A minibinder against an Arm DNA-binding domain

The starting design was a helical minibinder of 87 residues that lay with its third helix across an Arm DNA-binding domain-containing protein from Flavobacteriaceae. All structures and effects on binding described here were computed, not measured in a laboratory.

Target sequence: MKNAVSFGIIFTPKLSKAKNGTAPLYARITVNGERIELSLKRRITLSLWNEKRSRLKGYSEESLQVNKSLDRIFNKIYEAFRQLQEENKHLSAKSHSLKISKTI

Starting binder sequence: MKKLSREVLERLARLFLRNYRYLRNNRDARRAFFDAMDELFEEGSDEALIVFLKFQLAFRLFRRQSDDEFEEFFERAFSELYRYYDA

Backbone model:
Amino acid sequence: MKNAVSFGIIFTPKLSKAKNGTAPLYARITVNGERIELSLKRRITLSLWNEKRSRLKGYSEESLQVNKSLDRIFNKIYEAFRQLQEENKHLSAKSHSLKISKTI
Amino acid sequence: MKKLSREVLERLARLFLRNYRYLRNNRDARRAFFDAMDELFEEGSDEALIVFLKFQLAFRLFRRQSDDEFEEFFERAFSELYRYYDA
Repeated sequence: MKNAVSFGIIFTPKLSKAKNGTAPLYARITVNGERIELSLKRRITLSLWNEKRSRLKGYSEESLQVNKSLDRIFNKIYEAFRQLQEENKHLSAKSHSLKISKTI
Repeated sequence: MKKLSREVLERLARLFLRNYRYLRNNRDARRAFFDAMDELFEEGSDEALIVFLKFQLAFRLFRRQSDDEFEEFFERAFSELYRYYDA
């Protein structure tokens, strides 16, 4: 099922809300060309942010702790998508699915 | 330190459930609703954040469910969310 639903996750600071060298961090989730932006409720120092890697630079305790949190959040977002996609797949497969709401 | 309380969440859930048919059909209204929720949600666990994401994903994935099935999904999702703000 290679072309059923496209799904992407990146983390990026919102530069339009930058202040004092920091900016709030968001997850950008793309689903079939539509975008969701989800605030991660934290700010990061822009000079430490590696945009290509979607992670903080360096090996300070703060950088390691934040990056571990981002790894955890990435996995949780992906898991949420897979759970909902599985529920929706029963409907989209032309099945006579009767109980999609019970799997939430 | 927190602006979001269970009572505020319950009011938001009622507004959502009264208006979800409109939200299903109006992208701008949906964006405004979730922007407002995001402003009220200043602190939270990863679990609460994921429940908010599930709300937004449902509008993109559950296009063929009946209004009753859609409402039931969101009622359960709001109940799950309350647990992170009631405990």

The binder's Leu49, Ile50, Leu53 and Leu57 rested on a nonpolar surface formed by target strand residues Ile29, Ile36 and Leu38, loop residue Leu40, and helix residues Ile77 and Leu84. Near the start of the third helix, binder Asp46 and Glu47 paired with target Arg72 and Lys76. At its far end, binder Arg60 paired with target Glu34, while Leu61 and Phe62 lay against target Leu84. Each variant altered the incumbent, meaning the best binder up to that point.

The first variant carried Arg64Lys, in the loop after the third helix, where the arginine had no steady contact with the target. With this replacement, predicted binding came out about equal to that of the starting design, which was retained. The lysine found no partner either, though a backbone hydrogen bond between binder Phe41 and target Lys41 disappeared. Exchanging one positive side chain for another probably mattered little at an unengaged position.

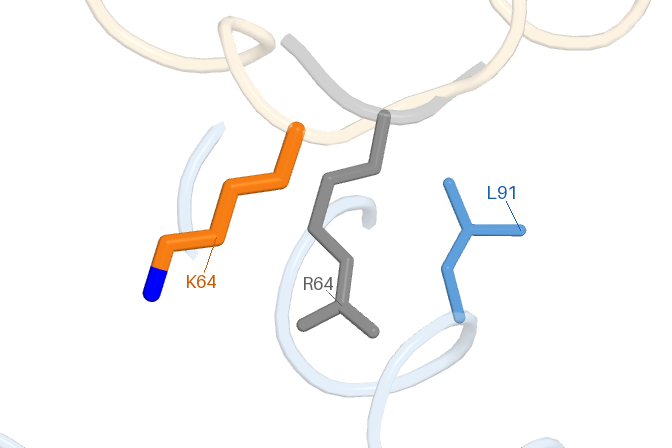
Arg64Lys near target Leu91, with the old side chain in gray, the new one in orange and target residues in blue. Dashes in these pictures mark polar contacts in a single prediction; only those that persist from model to model count as bonds in the text.

Ala77Leu enlarged a residue in the binder's fourth helix that made no lasting contact with the target. What it produced was tighter predicted binding, and the variant became the incumbent. The leucine did not engage the target either, so the contacts do not explain the gain. Better packing within the binder is one possibility.

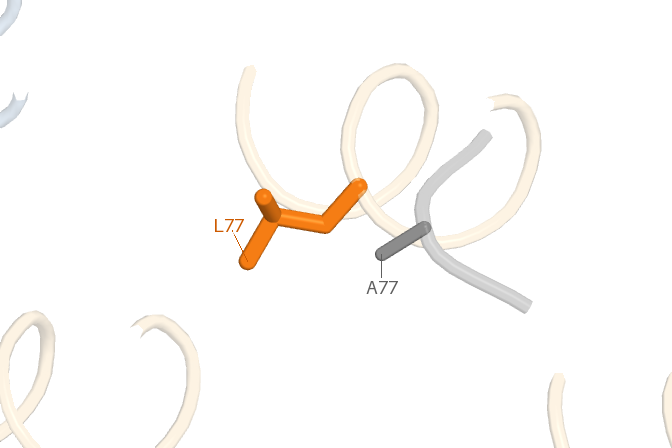
Ala77Leu, with no target residue close enough to be drawn.

Leu57Gln and Ala58Leu came together in the third helix, where Leu57 lay against target Ile36 and Leu84, and Ala58 only grazed that same leucine. Modelled binding moved sharply downward, and the pair was discarded. The variant could not be placed on the target with confidence. A polar amide on a nonpolar patch could have been responsible, as could crowding by the new leucine.

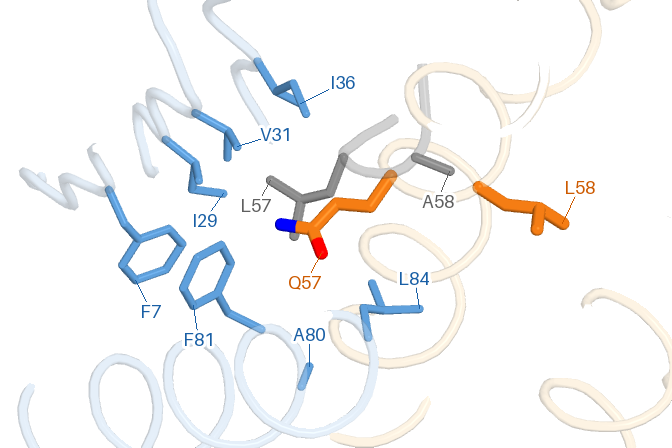
Leu57Gln and Ala58Leu with target Ile29, Val31, Ile36, Ala80, Phe81 and Leu84.

Arg60Pro and Leu61Ile altered the end of the third helix. Arg60 formed a salt bridge with target Glu34, hydrogen-bonded to the backbone of Arg35 and touched Ile36, while Leu61 sat against target Val31, Phe81 and Leu84. Introducing the pair increased the predicted affinity, and both replacements passed into the new incumbent. Pro60 lay against target Val31 and Glu34 and made a backbone hydrogen bond to Asn32. Ile61 kept the leucine's nonpolar partners and also packed against target Asn88. A closer fit at the helix end, where proline is more easily accommodated than in the middle, may have outweighed the lost salt bridge, though neither replacement can be credited alone.

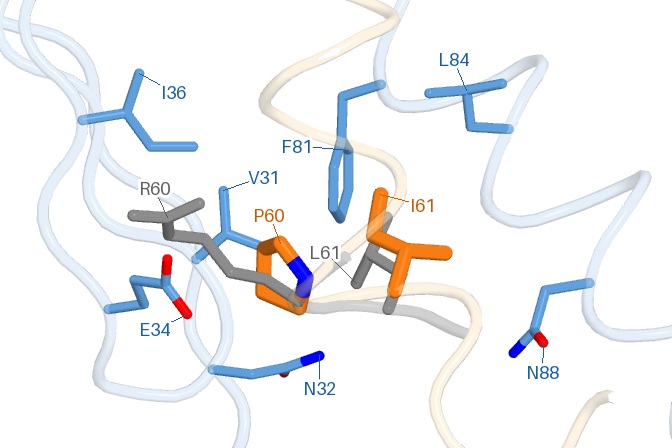
Arg60Pro and Leu61Ile with target Val31, Asn32, Glu34, Ile36, Phe81, Leu84 and Asn88.

Arg30His replaced a residue of the second helix that formed a salt bridge with target Glu34. Computed binding came out far weaker than for the incumbent, so the arginine stayed. Histidine, shorter and mostly uncharged, had no stable partner. The third helix also changed its contacts: binder Glu47, Ile50 and Leu53 lost target Lys76, Ile77 and Ile29, respectively, while Ile50 and Leu53 picked up target Ala80. The arginine may therefore have helped to hold the whole binder in position.

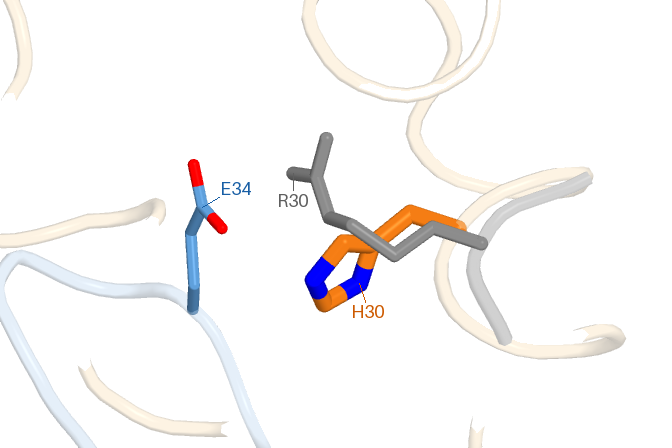
Arg30His with target Glu34.

Phe62Ser removed the aromatic ring just beyond the third helix, which covered target Leu84, Glu87 and Asn88. The result was weaker predicted binding, and the variant was set aside. Serine merely brushed target Asn88, and the neighboring Ile61 lost touch with target Val31. So small and polar a side chain presumably left this part of the target helix uncovered.

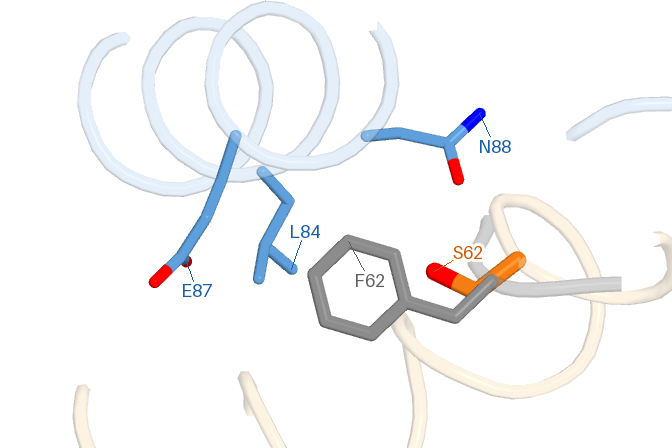
Phe62Ser with target Leu84, Glu87 and Asn88.

Leu53Glu fell in the middle of the third helix, where the leucine nestled among target Ile29, Leu38 and Ile77. Relative to the incumbent, modelled binding moved steeply downward, and the leucine was kept. No reliable arrangement of the complex emerged. The likely cause was the cost of stripping water from a carboxylate and burying it among hydrocarbon side chains.

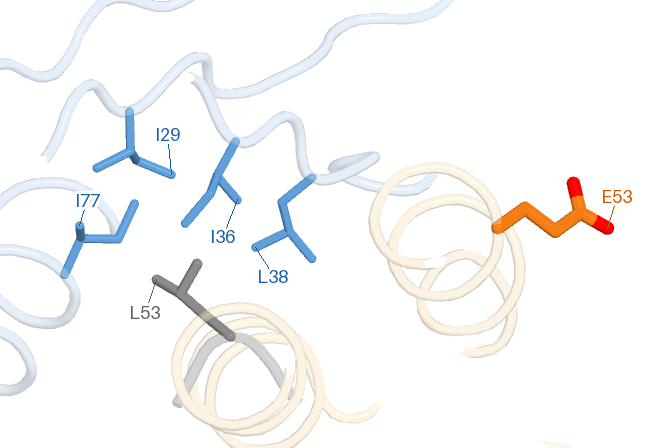
Leu53Glu, laid onto the incumbent's pose, with target Ile29, Ile36, Leu38 and Ile77.

Arg30Lys was combined with Ile61Tyr. The arginine paired with target Glu34, and the isoleucine fitted against target Val31, Phe81, Leu84 and Asn88. Introducing the two greatly decreased the predicted affinity, and neither was kept. Lysine preserved the salt bridge, while tyrosine retained the isoleucine's partners, reached target Val5 and Gln85, and made a backbone hydrogen bond to Asn32. Farther along the helix, however, binder Glu47 lost target Lys76 and Ile50 lost target Ile77. The bulky ring may have levered the helix out of place, but the lysine cannot be excluded, since the same contacts had vanished with Arg30His.

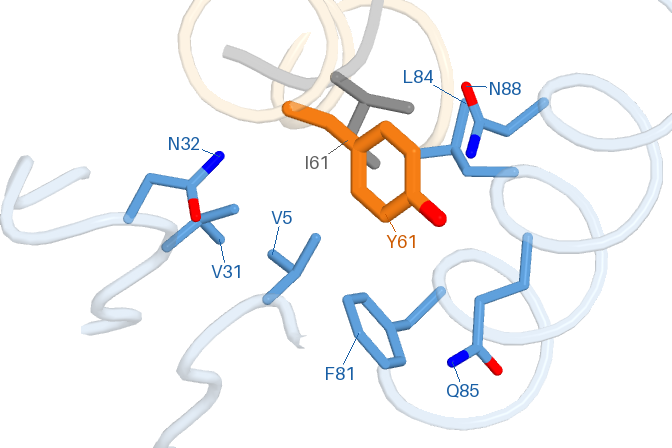
Ile61Tyr with target Val5, Val31, Asn32, Phe81, Leu84, Gln85 and Asn88.

Phe62Tyr and Arg76Lys changed two binder residues that met target Glu87. Phe62 lay over it and over target Leu84 and Asn88, while Arg76 reached it from the fourth helix to form a salt bridge. With this pair, predicted binding came out weaker, leaving the incumbent in place. Tyrosine kept the ring's contacts, but lysine made no steady contact. The missing salt bridge was a plausible cause, although a penalty from the added hydroxyl remained possible.

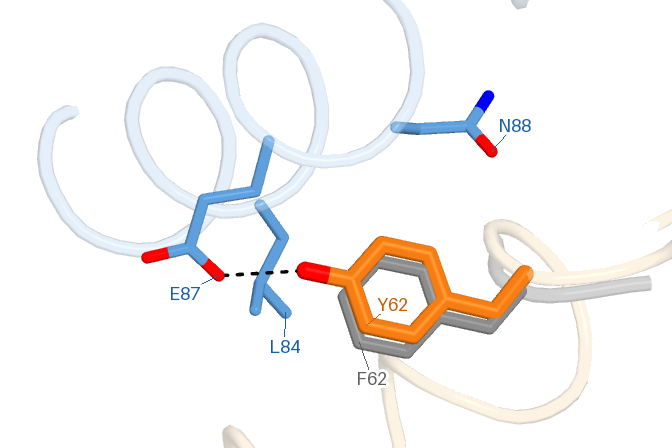
Phe62Tyr with target Leu84, Glu87 and Asn88.

Leu57Glu changed, on its own, the third-helix leucine that now rested on target Val31 and Leu84. It produced far weaker computed binding and was dropped. The binder had no dependable position on the target. Taken with the earlier variant containing Leu57Gln, this suggested that the patch required a nonpolar partner.

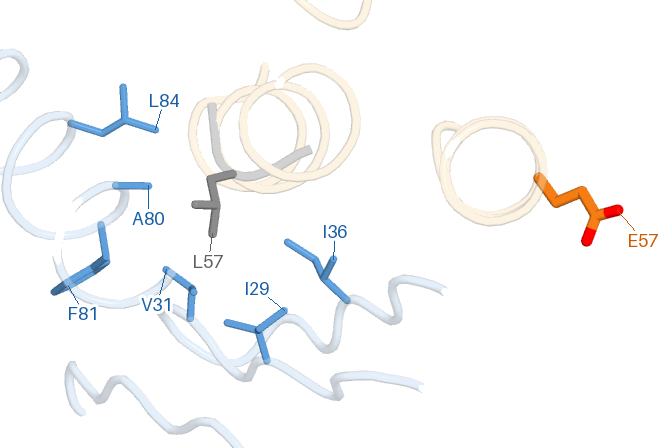
Leu57Glu, laid onto the incumbent's pose, with target Ile29, Val31, Ile36, Ala80, Phe81 and Leu84.

Glu39Tyr and Asp46Tyr exchanged two acids for aromatic residues. Glu39, in the second helix, paired with target Lys17, while Asp46, early in the third, paired with target Arg72 and leaned on Lys76. Modelled binding moved neither clearly up nor down, and the incumbent stood. Both salt bridges were gone: Tyr39 had no regular partner, and Tyr46 settled against target Ile73. Either these charge pairs contributed little or the new nonpolar contact made up for them.

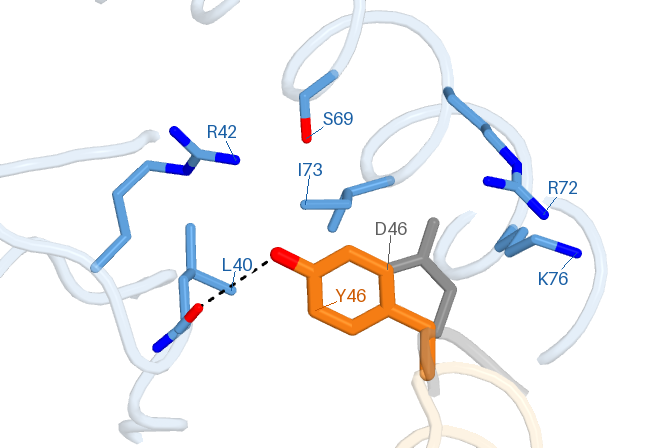
Asp46Tyr with target Leu40, Arg42, Ser69, Arg72, Ile73 and Lys76.

Phe62Ile and Arg76Gln replaced the ring over target Leu84, Glu87 and Asn88, and the arginine paired with target Glu87. Introducing them decreased the predicted affinity, so they were not carried forward. Ile62 touched only target Asn88, which Ile61 no longer packed against, and Gln76 made no lasting contact. Reduced coverage and the lost charge pair could each have contributed.

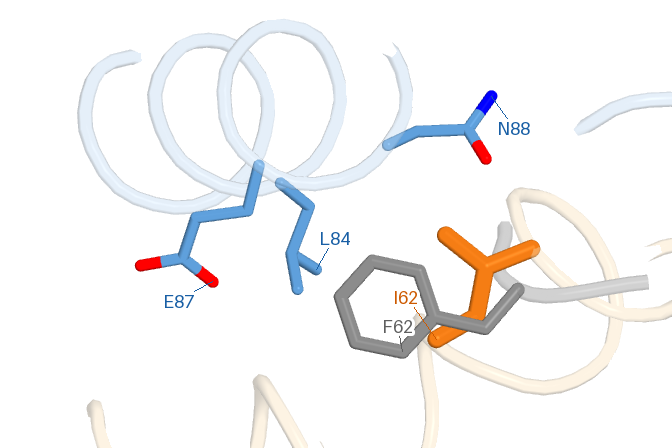
Phe62Ile with target Leu84, Glu87 and Asn88.

Glu39Ile was paired with Leu49Phe. The glutamate formed a salt bridge with target Lys17, and the leucine, in the third helix, lightly touched target Leu38 and Ser39. Computed binding came out weaker than for the incumbent, and the variant was abandoned. Ile39 only skimmed target Lys41, whereas Phe49 pressed against target Leu38 and Leu40. Because the Lys17 bridge had been lost before without evident cost, an awkward fit of the ring or the poorer helix-forming tendency of isoleucine seemed likelier causes.

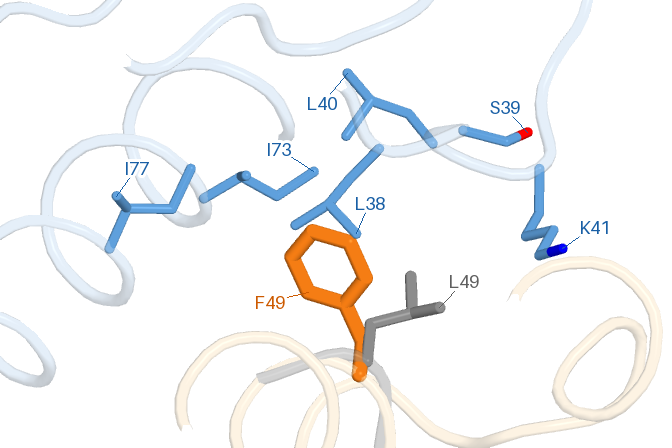
Leu49Phe with target Leu38, Ser39, Leu40, Lys41, Ile73 and Ile77.

Gln56Tyr enlarged a third-helix residue that lay against target Ile36. What it produced was weaker predicted binding, and the glutamine remained. Tyrosine touched both Ile36 and Leu38 of the target, but binder Glu47, Ile50 and Leu53 lost target Lys76, Ile77 and Ile29, as they had with Arg30His. The ring appeared to gain local contact at the expense of the helix's overall seating.

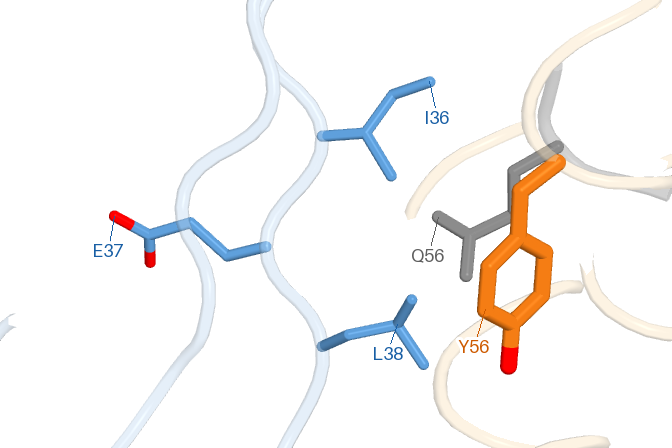
Gln56Tyr with target Ile36, Glu37 and Leu38.

Glu47Asp shortened the acid near the start of the third helix that formed a salt bridge with target Lys76. Modelled binding moved upward, making this variant the incumbent. Aspartate kept the bridge, while binder Asp46 and Ile50 gained contact with target Ile73, and Leu49 with target Lys41. The shorter side chain may have drawn this end of the helix closer to the target.

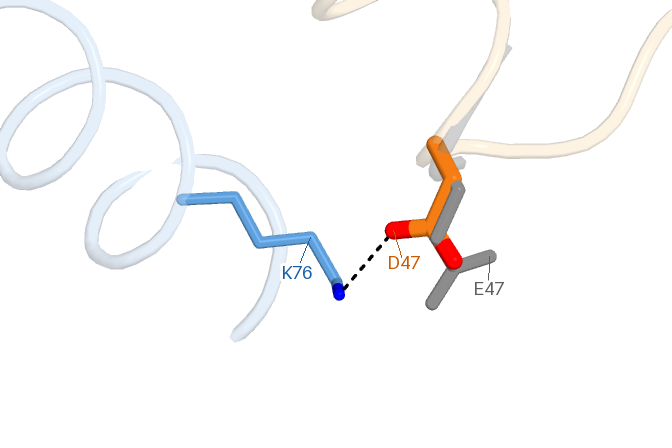
Glu47Asp with target Lys76.

Phe73Val shrank a residue of the fourth helix that rested on target Leu84 and Glu87. Introducing it left the predicted affinity essentially unchanged, and the incumbent was retained. Valine made only glancing contact with target Glu87 and Leu91. Among other shifts, binder Phe62 reached target Leu91 and Ile61 gained a backbone hydrogen bond to target Asn88, while Ile50 and Leu57 lost target Ile73 and Ala80. Gains and losses may have roughly cancelled.

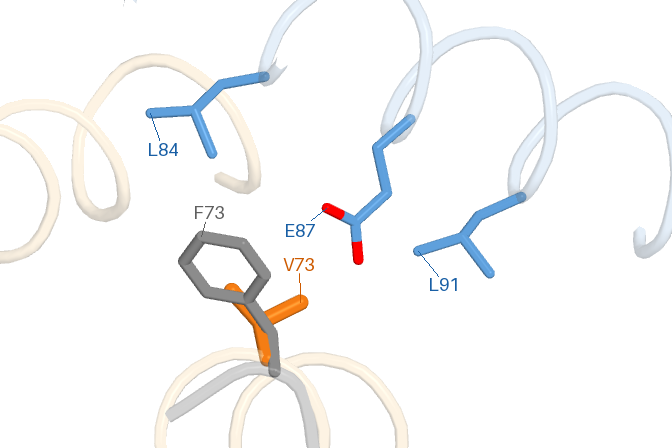
Phe73Val with target Leu84, Glu87 and Leu91.

The best design overall therefore carried Glu47Asp, Arg60Pro, Leu61Ile and Ala77Leu. It was predicted to bind far better than the starting design, with a confidently modelled interface.

Final binder sequence: MKKLSREVLERLARLFLRNYRYLRNNRDARRAFFDAMDELFEEGSDDALIVFLKFQLAFPIFRRQSDDEFEEFFERLFSELYRYYDA

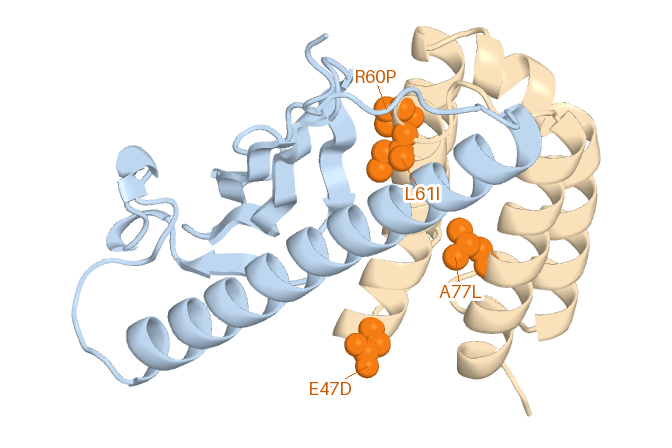
The final complex, with the target in pale blue, the binder in pale orange and the side chains that differ from the start as orange spheres.

For this target, the predictions favored a helix with a nonpolar face laid between the strands and the helix bearing Ile77 and Leu84. Binder Leu53 and Leu57 carried its center, with Ile50 alongside, and a charge at either leucine was highly unfavorable. At the far end, the preferred arrangement was Pro60 with Ile61 against target Val31, followed by the aromatic Phe62 over target Leu84, Glu87 and Asn88. Around the edge, the favored charges were the short acid Asp47 for target Lys76, Arg30 for target Glu34 and, less certainly, Arg76 for target Glu87. Binder positions 64 and 73 tolerated the replacements tried, as did 39 and 46 when both became tyrosine. Added aromatic bulk at binder position 56, and possibly at 49 and 61, was best avoided, since those variants gained local contacts yet were predicted to bind more weakly.